A glutamine on a β-strand near the N-terminus was the most distinctive residue of this site, since all three binding loops of the starting nanobody reached it. It belonged to the target, an SRPBCC domain-containing protein from Streptomyces, and the site around it combined strands with one face of a helix.

Target sequence: MAVLQLLIRLPRPMGQVWPSLSTAEGLAAWLTPVDVLQPRLDGMVTLGELGTGRVTAWDVDRIAEYTVAGGGRLRFHLEPDGESGTLLRFTLDTDDSDDSDDESATEQRWSSRFDRLTELLAE

Starting nanobody: QVKLEESGGGLVQAGGSLRLSCAASGRTNSIYSMGWFRQTPGKERELVAAINYFDGSTHYADSVKGRFTISRDNAKSTVYLQMNSLKPEDTAVYYCAARRSLNGKLYWGPGTQVTVSS

A model of the two together, with the target as the first chain:
Amino acid sequence: MAVLQLLIRLPRPMGQVWPSLSTAEGLAAWLTPVDVLQPRLDGMVTLGELGTGRVTAWDVDRIAEYTVAGGGRLRFHLEPDGESGTLLRFTLDTDDSDDSDDESATEQRWSSRFDRLTELLAE
Amino acid sequence: QVKLEESGGGLVQAGGSLRLSCAASGRTNSIYSMGWFRQTPGKERELVAAINYFDGSTHYADSVKGRFTISRDNAKSTVYLQMNSLKPEDTAVYYCAARRSLNGKLYWGPGTQVTVSS
């Protein structure tokens, strides 16, 4: 029941991308301030305006998944893109079934966030 | 935004082959899927073939299965349509299309004419 799926090509190897998805400082640089992040399966996580919840998948350099307030699930899955790049598969699942869900607005918001991440990693 | 430009169309005899290319430019680092549609005058555009970059799967209209093949260049944001065993019924304007997300809007190329003479 994914609300949004994006595929983002990033210009850095997986090990250089991973900190942007897996640390409080890394996430804060492009996504949202992070008060708590326990980097392990079932760790606590507080993703600012996105809410508080748990780490629901954790595979270093490959998968970070955060399930936060309102049953929303944010999954970041990395794969190699040649020798010097990364393919990021992002999936958003939400329990927000009757919201007047503006899929266009949600897509624009996440696209802008990933534009910032792409720009950050290109520096 | 994503800009698409098709090439490779033209006139061909029935039974012949053509290869269409579609080059994407602009914000191409976030393309979810690409595909080909075709349209004859007075009819709606119909899906011909699509490739989902997210999971690698392909889809073909029944009328072209076994004759057409969609493929991509992983290093470039380019998709191809190899059209074999062409029939007069394949005559149409062929449009490249792309999406940046699962249910996102379609970005369209200007189209390329394919004419199959008997």

The structures and binding effects described here may be plausible, but all were computed and none was measured. Residues are numbered sequentially along each chain, not by an antibody scheme. Each mutant was compared with the parent sequence, meaning the best design up to that point.

## Histidine at 101

The first swap was S101H, in the binder's CDR3, where the serine hydrogen-bonded to the target's helical Glu107 and rested against it. The model treated this as an affinity-reducing change. The mutant could not be placed reliably on the target, so its contacts were unknown. Serine holds a hydroxyl close to the backbone, and a larger ring may have been unable to reproduce that short-range bond.

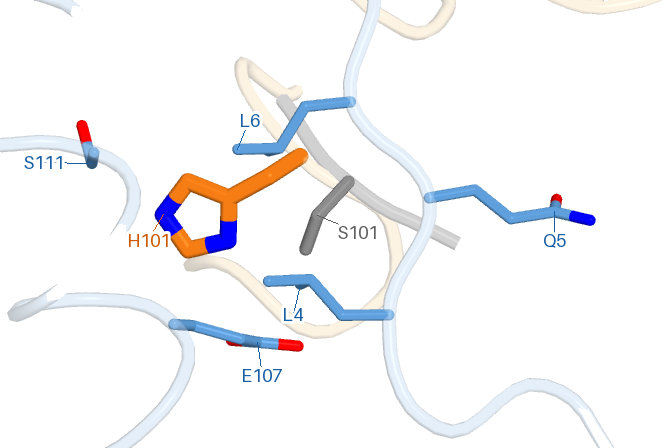
S101H near the target's Leu4, Gln5, Leu6 and Glu107, with the old side chain in gray, the new one in orange and target residues in blue. These views use one predicted model apiece and draw its polar contacts as dashes; the discussion ignores those that don't recur across predictions.

## Methionine at 29

N29M replaced a CDR1 asparagine that lay against the target's Arg9, paired with it backbone to backbone, and made further hydrogen bonds to the Arg9 backbone and to Thr118. Predicted engagement of the target waned, and no dependable pose emerged. Methionine has no amide, so the loss of side-chain hydrogen bonding was a likely cause.

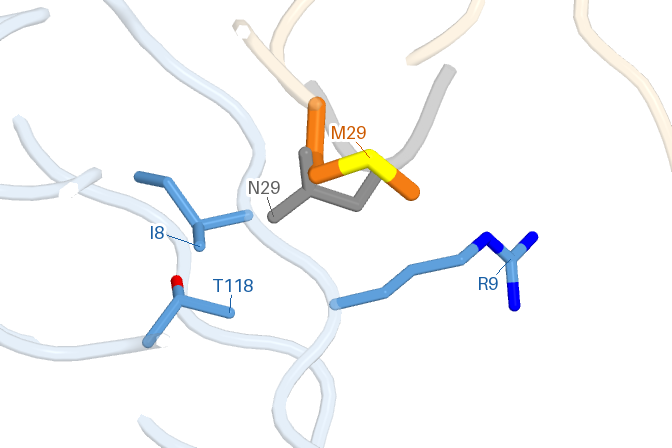
N29M beside the target's Ile8, Arg9 and Thr118.

## Phenylalanine at 30

S30F changed the next binder residue, a serine that only grazed the target's Leu7 and Ile8. In the model, this mutant's engagement intensified. The new ring packed against Ile8 on the target's strand and against Ser111 and Phe114 on its helix. Covering that largely hydrophobic patch probably outweighed a cost next door, where the binder's Asn29 lost its bond to Thr118 and one of its bonds to the Arg9 backbone. S30F became part of the parent sequence.

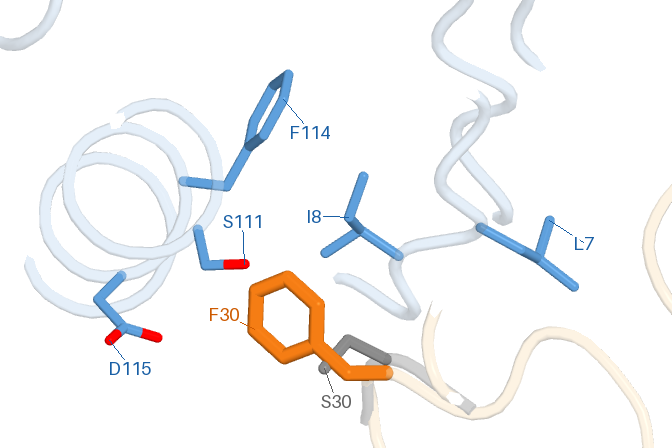
S30F among the target's Leu7, Ile8, Ser111, Phe114 and Asp115.

## Phenylalanine at 102

L102F altered a CDR3 leucine that leaned on the target's Gln5 and shared a backbone-to-backbone hydrogen bond with it. The predicted consequence was greatly weakened binding, with no trustworthy placement of the nanobody. Backbone pairing needs two chains to approach closely, and a rigid aromatic ring may have interfered.

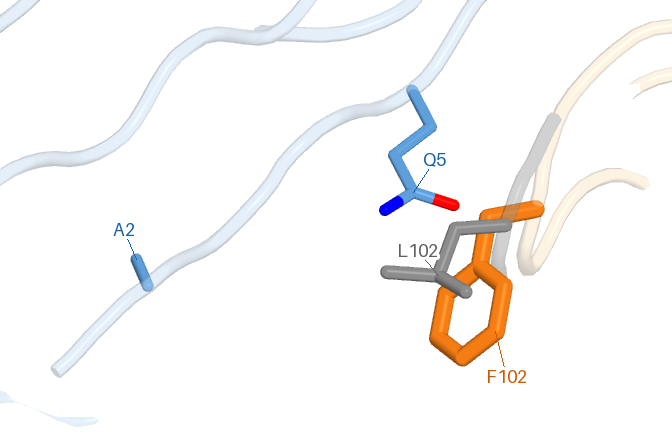
L102F with the target's Ala2 and Gln5.

## Aspartate at 53, histidine at 101

Y53D/S101H changed a CDR2 tyrosine that brushed the target's Leu7 and Arg89, along with the serine bonded to the target's Glu107. Following these swaps, the modelled complex showed severely impaired binding, and its geometry was uncertain. S101H had already fared poorly alone, which made it a suspect, but the aspartate's contribution could not be separated out.

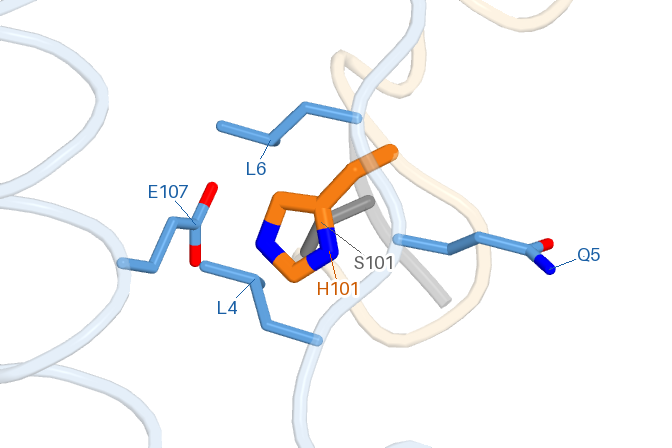
The S101H swap of this mutant, with the target's Leu4, Gln5, Leu6 and Glu107.

## Methionine at 101, leucine at 104

S101M/G104L replaced two small CDR3 residues, the serine bonded to the target's Glu107 and a glycine that just reached the same glutamate. Together they were predicted to reduce affinity sharply, and the model settled on no convincing pose. The pair removed a hydroxyl and put two hydrophobic side chains near a charged group. Losing glycine could also have strained the loop, so either swap might have been responsible.

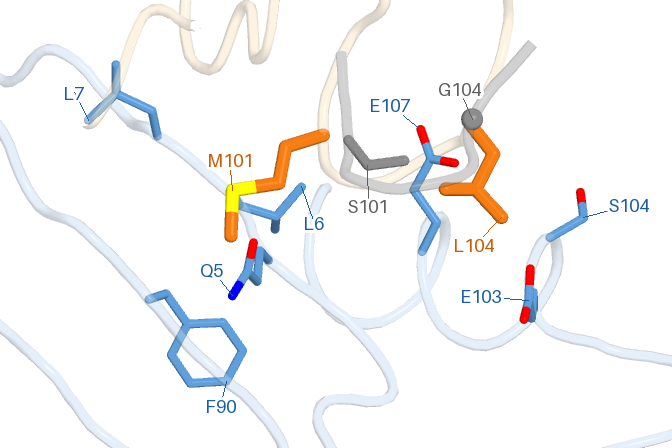
S101M/G104L laid onto the parent's pose, near the target's Gln5, Leu6, Glu103, Ser104 and Glu107.

## Histidine at 101 alongside Phe30

S101H was next made alone in the parent carrying Phe30, again replacing the binder's partner for the target's Glu107. Computed engagement fell steeply, and the binding position remained unresolved. The extra packing in CDR1 apparently could not compensate for changing this serine.

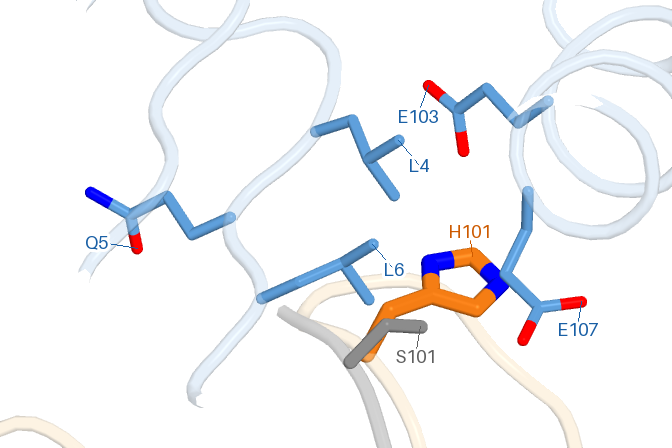
S101H with the target's Leu4, Gln5, Leu6, Glu103 and Glu107.

## Methionine at 102

L102M exchanged the leucine paired with the target's Gln5 for an unbranched side chain of similar size. Engagement was expected to remain about steady. Methionine kept the backbone bond and lay along the target's Ala2, Val3, Leu4 and Gln5. Its flexibility may have let it fit where phenylalanine had not, but touching more residues brought no clear benefit, and the parent kept leucine.

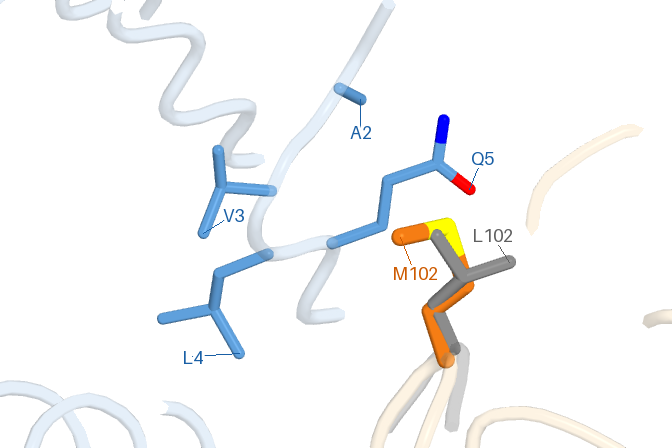
L102M along the target's Ala2, Val3, Leu4 and Gln5.

## Leucine at 53, valine at 54

Y53L/F54V removed two aromatic rings from CDR2. The binder's Tyr53 had only skimmed the target's Leu7 and Arg89, whereas its Phe54 sat against Gln5, Leu6 and Arg89 and hydrogen-bonded to that arginine through its backbone. The computed consequence was much weaker binding, without a reliable structure. Valine covers far less surface than phenylalanine, making position 54 the likelier culprit, although neither swap was tested alone.

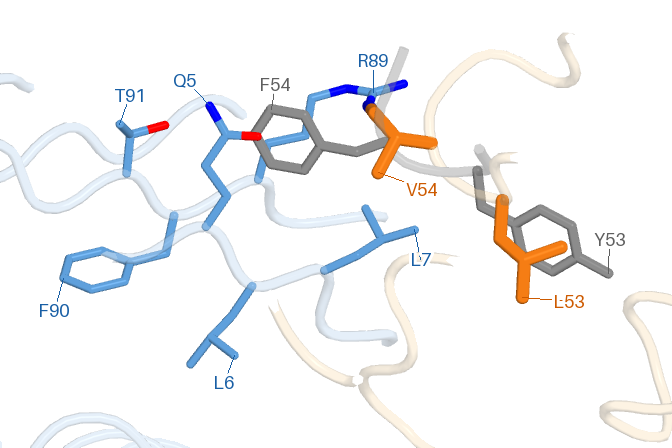
Y53L/F54V near the target's Gln5, Leu6, Leu7, Arg89 and Thr91.

## Methionine at 32, threonine at 101

Y32M/S101T changed a CDR1 tyrosine that both packed on and hydrogen-bonded to the target's Gln5, plus the serine facing the target's Glu107. After these swaps, predicted binding was impaired and the nanobody's placement was doubtful. Methionine could not supply tyrosine's hydroxyl, while threonine kept a hydroxyl but added a methyl branch. Either a lost bond or crowding could have accounted for the result.

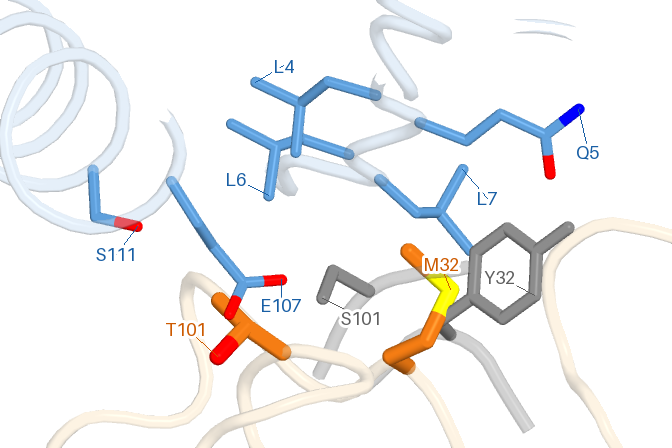
Y32M/S101T with the target's Gln5, Leu6, Leu7, Glu107 and Ser111.

## Aspartate at 53, asparagine at 102

Y53D/L102N replaced the tyrosine at the fringe of the target's Leu7 and Arg89 and the leucine paired with the target's Gln5. The model rated this a strongly affinity-enhancing change.

The binder's Asn102 preserved the backbone pairing, packed against the target's Leu4 and Gln5, and added a hydrogen bond to the Gln5 backbone. A small amide is well suited to the exposed peptide groups of a strand, which may explain some of the gain. The binder's Asp53 still made only glancing contact with Leu7 and Arg89, though its charge may have suited a site with two arginines. Elsewhere, the binder's Phe30 gained contact with the target's Asp115. Credit could not be divided between the swaps, and both entered the parent sequence.

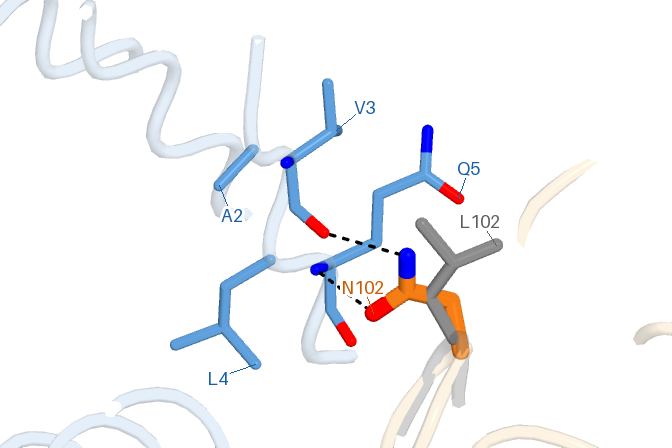
The L102N swap of this mutant, beside the target's Ala2, Val3, Leu4 and Gln5.

## Histidine at 101 alongside Asn102

S101H was now made in the updated parent, where the serine still bonded to the target's Glu107. Modelled engagement declined. This time there was a pose to inspect, with histidine packed against the target's Leu4, Leu6 and Glu107 but lacking the hydrogen bond. That supported the idea that a well-placed hydroxyl was worth more here than extra bulk.

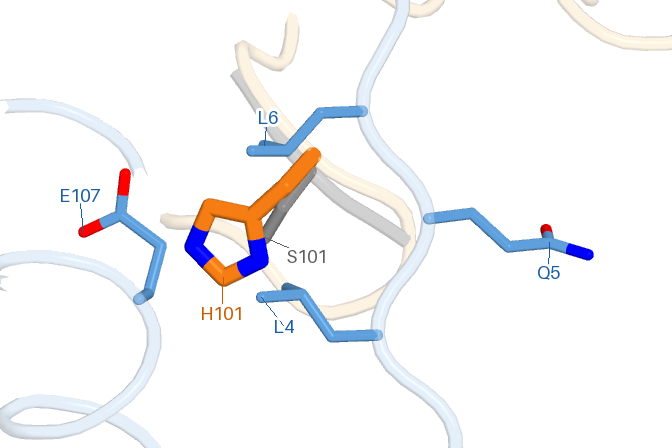
S101H against the target's Leu4, Gln5, Leu6 and Glu107.

## Isoleucine at 102

N102I replaced the asparagine that touched the target's Leu4 and Gln5 and hydrogen-bonded to the Gln5 backbone. Engagement was predicted to fade drastically, and no credible pose was found. Losing the amide was probably only part of the reason, since leucine and methionine had both allowed a well-defined complex. Isoleucine branches right beside the backbone and may have hindered the pairing with Gln5.

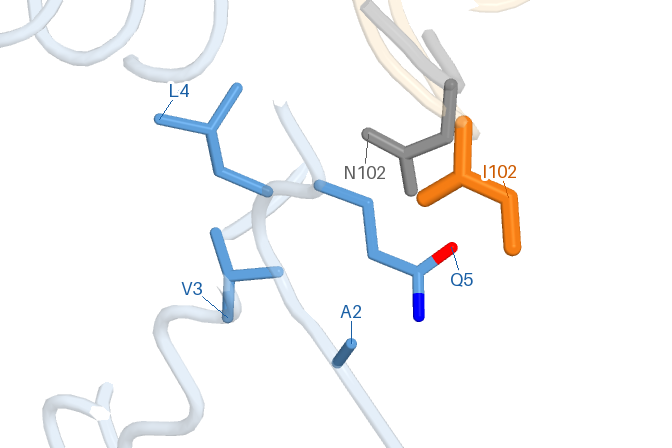
N102I with the target's Ala2, Val3, Leu4 and Gln5.

## Leucine at 100

R100L changed a CDR3 arginine in faint contact with the target's Gln5, Leu6, Glu107 and Ser111. The predicted consequence was strengthened binding. Leucine merely brushed the target's Leu6, so the contacts did not explain the improvement. The arginine had formed no salt bridge with Glu107, and perhaps a long, charged side chain was a burden in that position. R100L was carried forward.

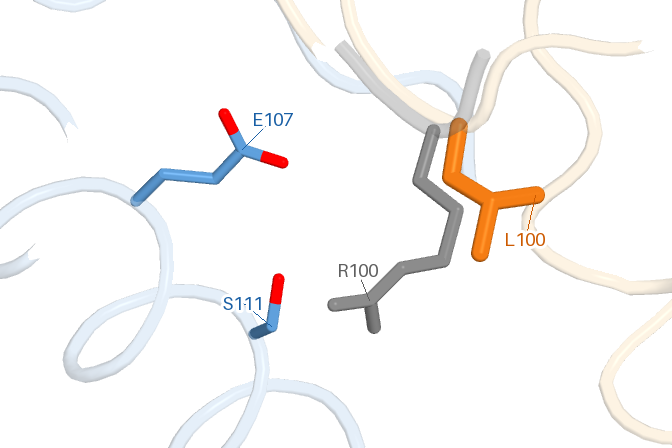
R100L near the target's Glu107 and Ser111.

## Tryptophan at 31

I31W replaced a CDR1 isoleucine whose backbone hydrogen-bonded to the target's Arg9. Following this swap, the computed complex showed heavily impaired binding.

Tryptophan paired with the backbone of the target's Leu7 instead, and its neighbors' contacts changed too. The binder's Asn29 lost its packing on Arg9 and a bond to that residue's backbone, which it had regained since S30F. The binder's Phe30 traded the target's Asp115 for Leu6 and Ser111, and the binder's Asn103 gained a bond to the backbone of the target's Val3. The large ring seemed to have shifted CDR1, costing more around Arg9 than the new contacts repaid.

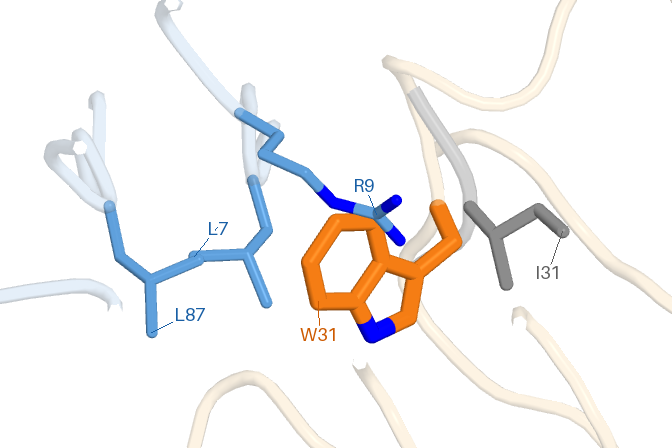
I31W with the target's Leu7, Arg9 and Leu87.

## Serine at 29, leucine at 102

N29S/N102L replaced two binder asparagines. Asn29 lay against the target's Arg9 and bonded to its backbone, while Asn102 touched Leu4 and Gln5 and by now bonded to the backbones of both Val3 and Gln5. The pair was predicted to lower affinity greatly.

Both positions kept their backbone-to-backbone bonds. Ser29 made another bond to Arg9 through its own backbone, but lost the packing and the side-chain bond. Leu102 lost the contact with Leu4 and the extra bonds to Val3 and Gln5. Backbone pairing alone appeared insufficient, though each swap's share of the loss was unknown.

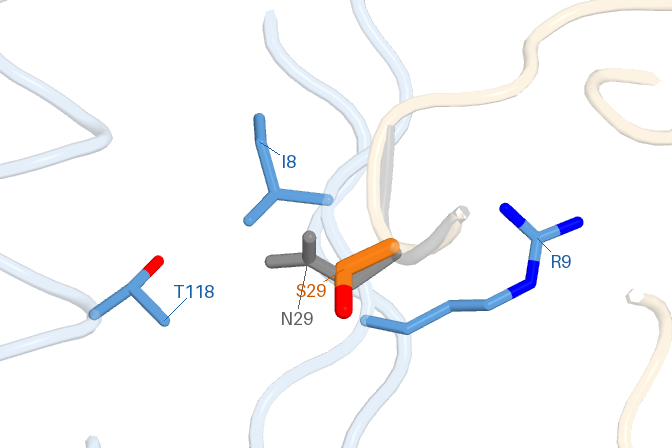
The N29S swap of this mutant, near the target's Ile8, Arg9 and Thr118.

## What the target wants

The best design carried S30F/Y53D/R100L/L102N. It was predicted to bind far better than the starting nanobody, with a confidently modelled interface.

Best sequence: QVKLEESGGGLVQAGGSLRLSCAASGRTNFIYSMGWFRQTPGKERELVAAINDFDGSTHYADSVKGRFTISRDNAKSTVYLQMNSLKPEDTAVYYCAARLSNNGKLYWGPGTQVTVSS

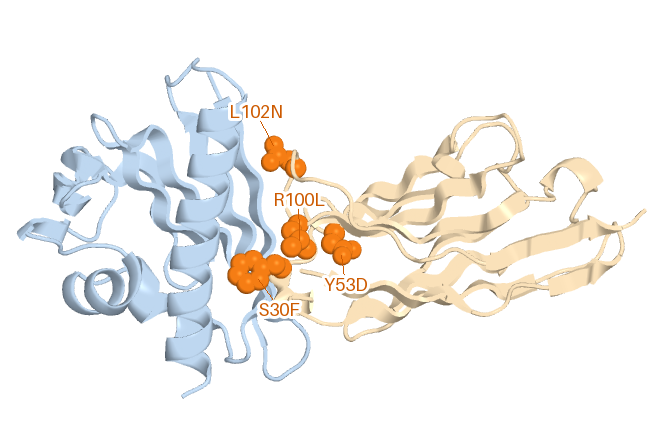
The whole complex, with the target in pale blue, the binder in pale orange and the side chains that differ from the start as orange spheres.

The predictions favored a binder that held the target's N-terminal strand at two points, with the binder's Asn102 at Val3 through Gln5 and its Asn29 at Arg9. Both combined backbone pairing with side-chain hydrogen bonds, and the backbone of the binder's Ile31 added another bond to Arg9.

An aromatic ring was favored at binder position 30, over the target's Ile8 and Phe114. The binder's Tyr32 and Phe54 provided further packing around the target's Gln5, although they were only changed in double mutants. Position 101 did best as a small serine bonded to the target's Glu107, and position 100 did better as leucine than as arginine.

Two salt bridges completed the modelled interface, joining the binder's Arg27 to the target's Asp115 and, in this final structure, the binder's Asp53 to the target's Arg9. The binder's framework Arg72 also lay near Arg9, a possible repulsion that went untested.

The predictions argued against larger side chains at binder position 101, tryptophan at 31, phenylalanine or isoleucine at 102, and giving up the amide at 29. Added bulk paid off over the hydrophobic patch between strand and helix, while compact polar side chains were preferred where the binder paired with the target's backbone.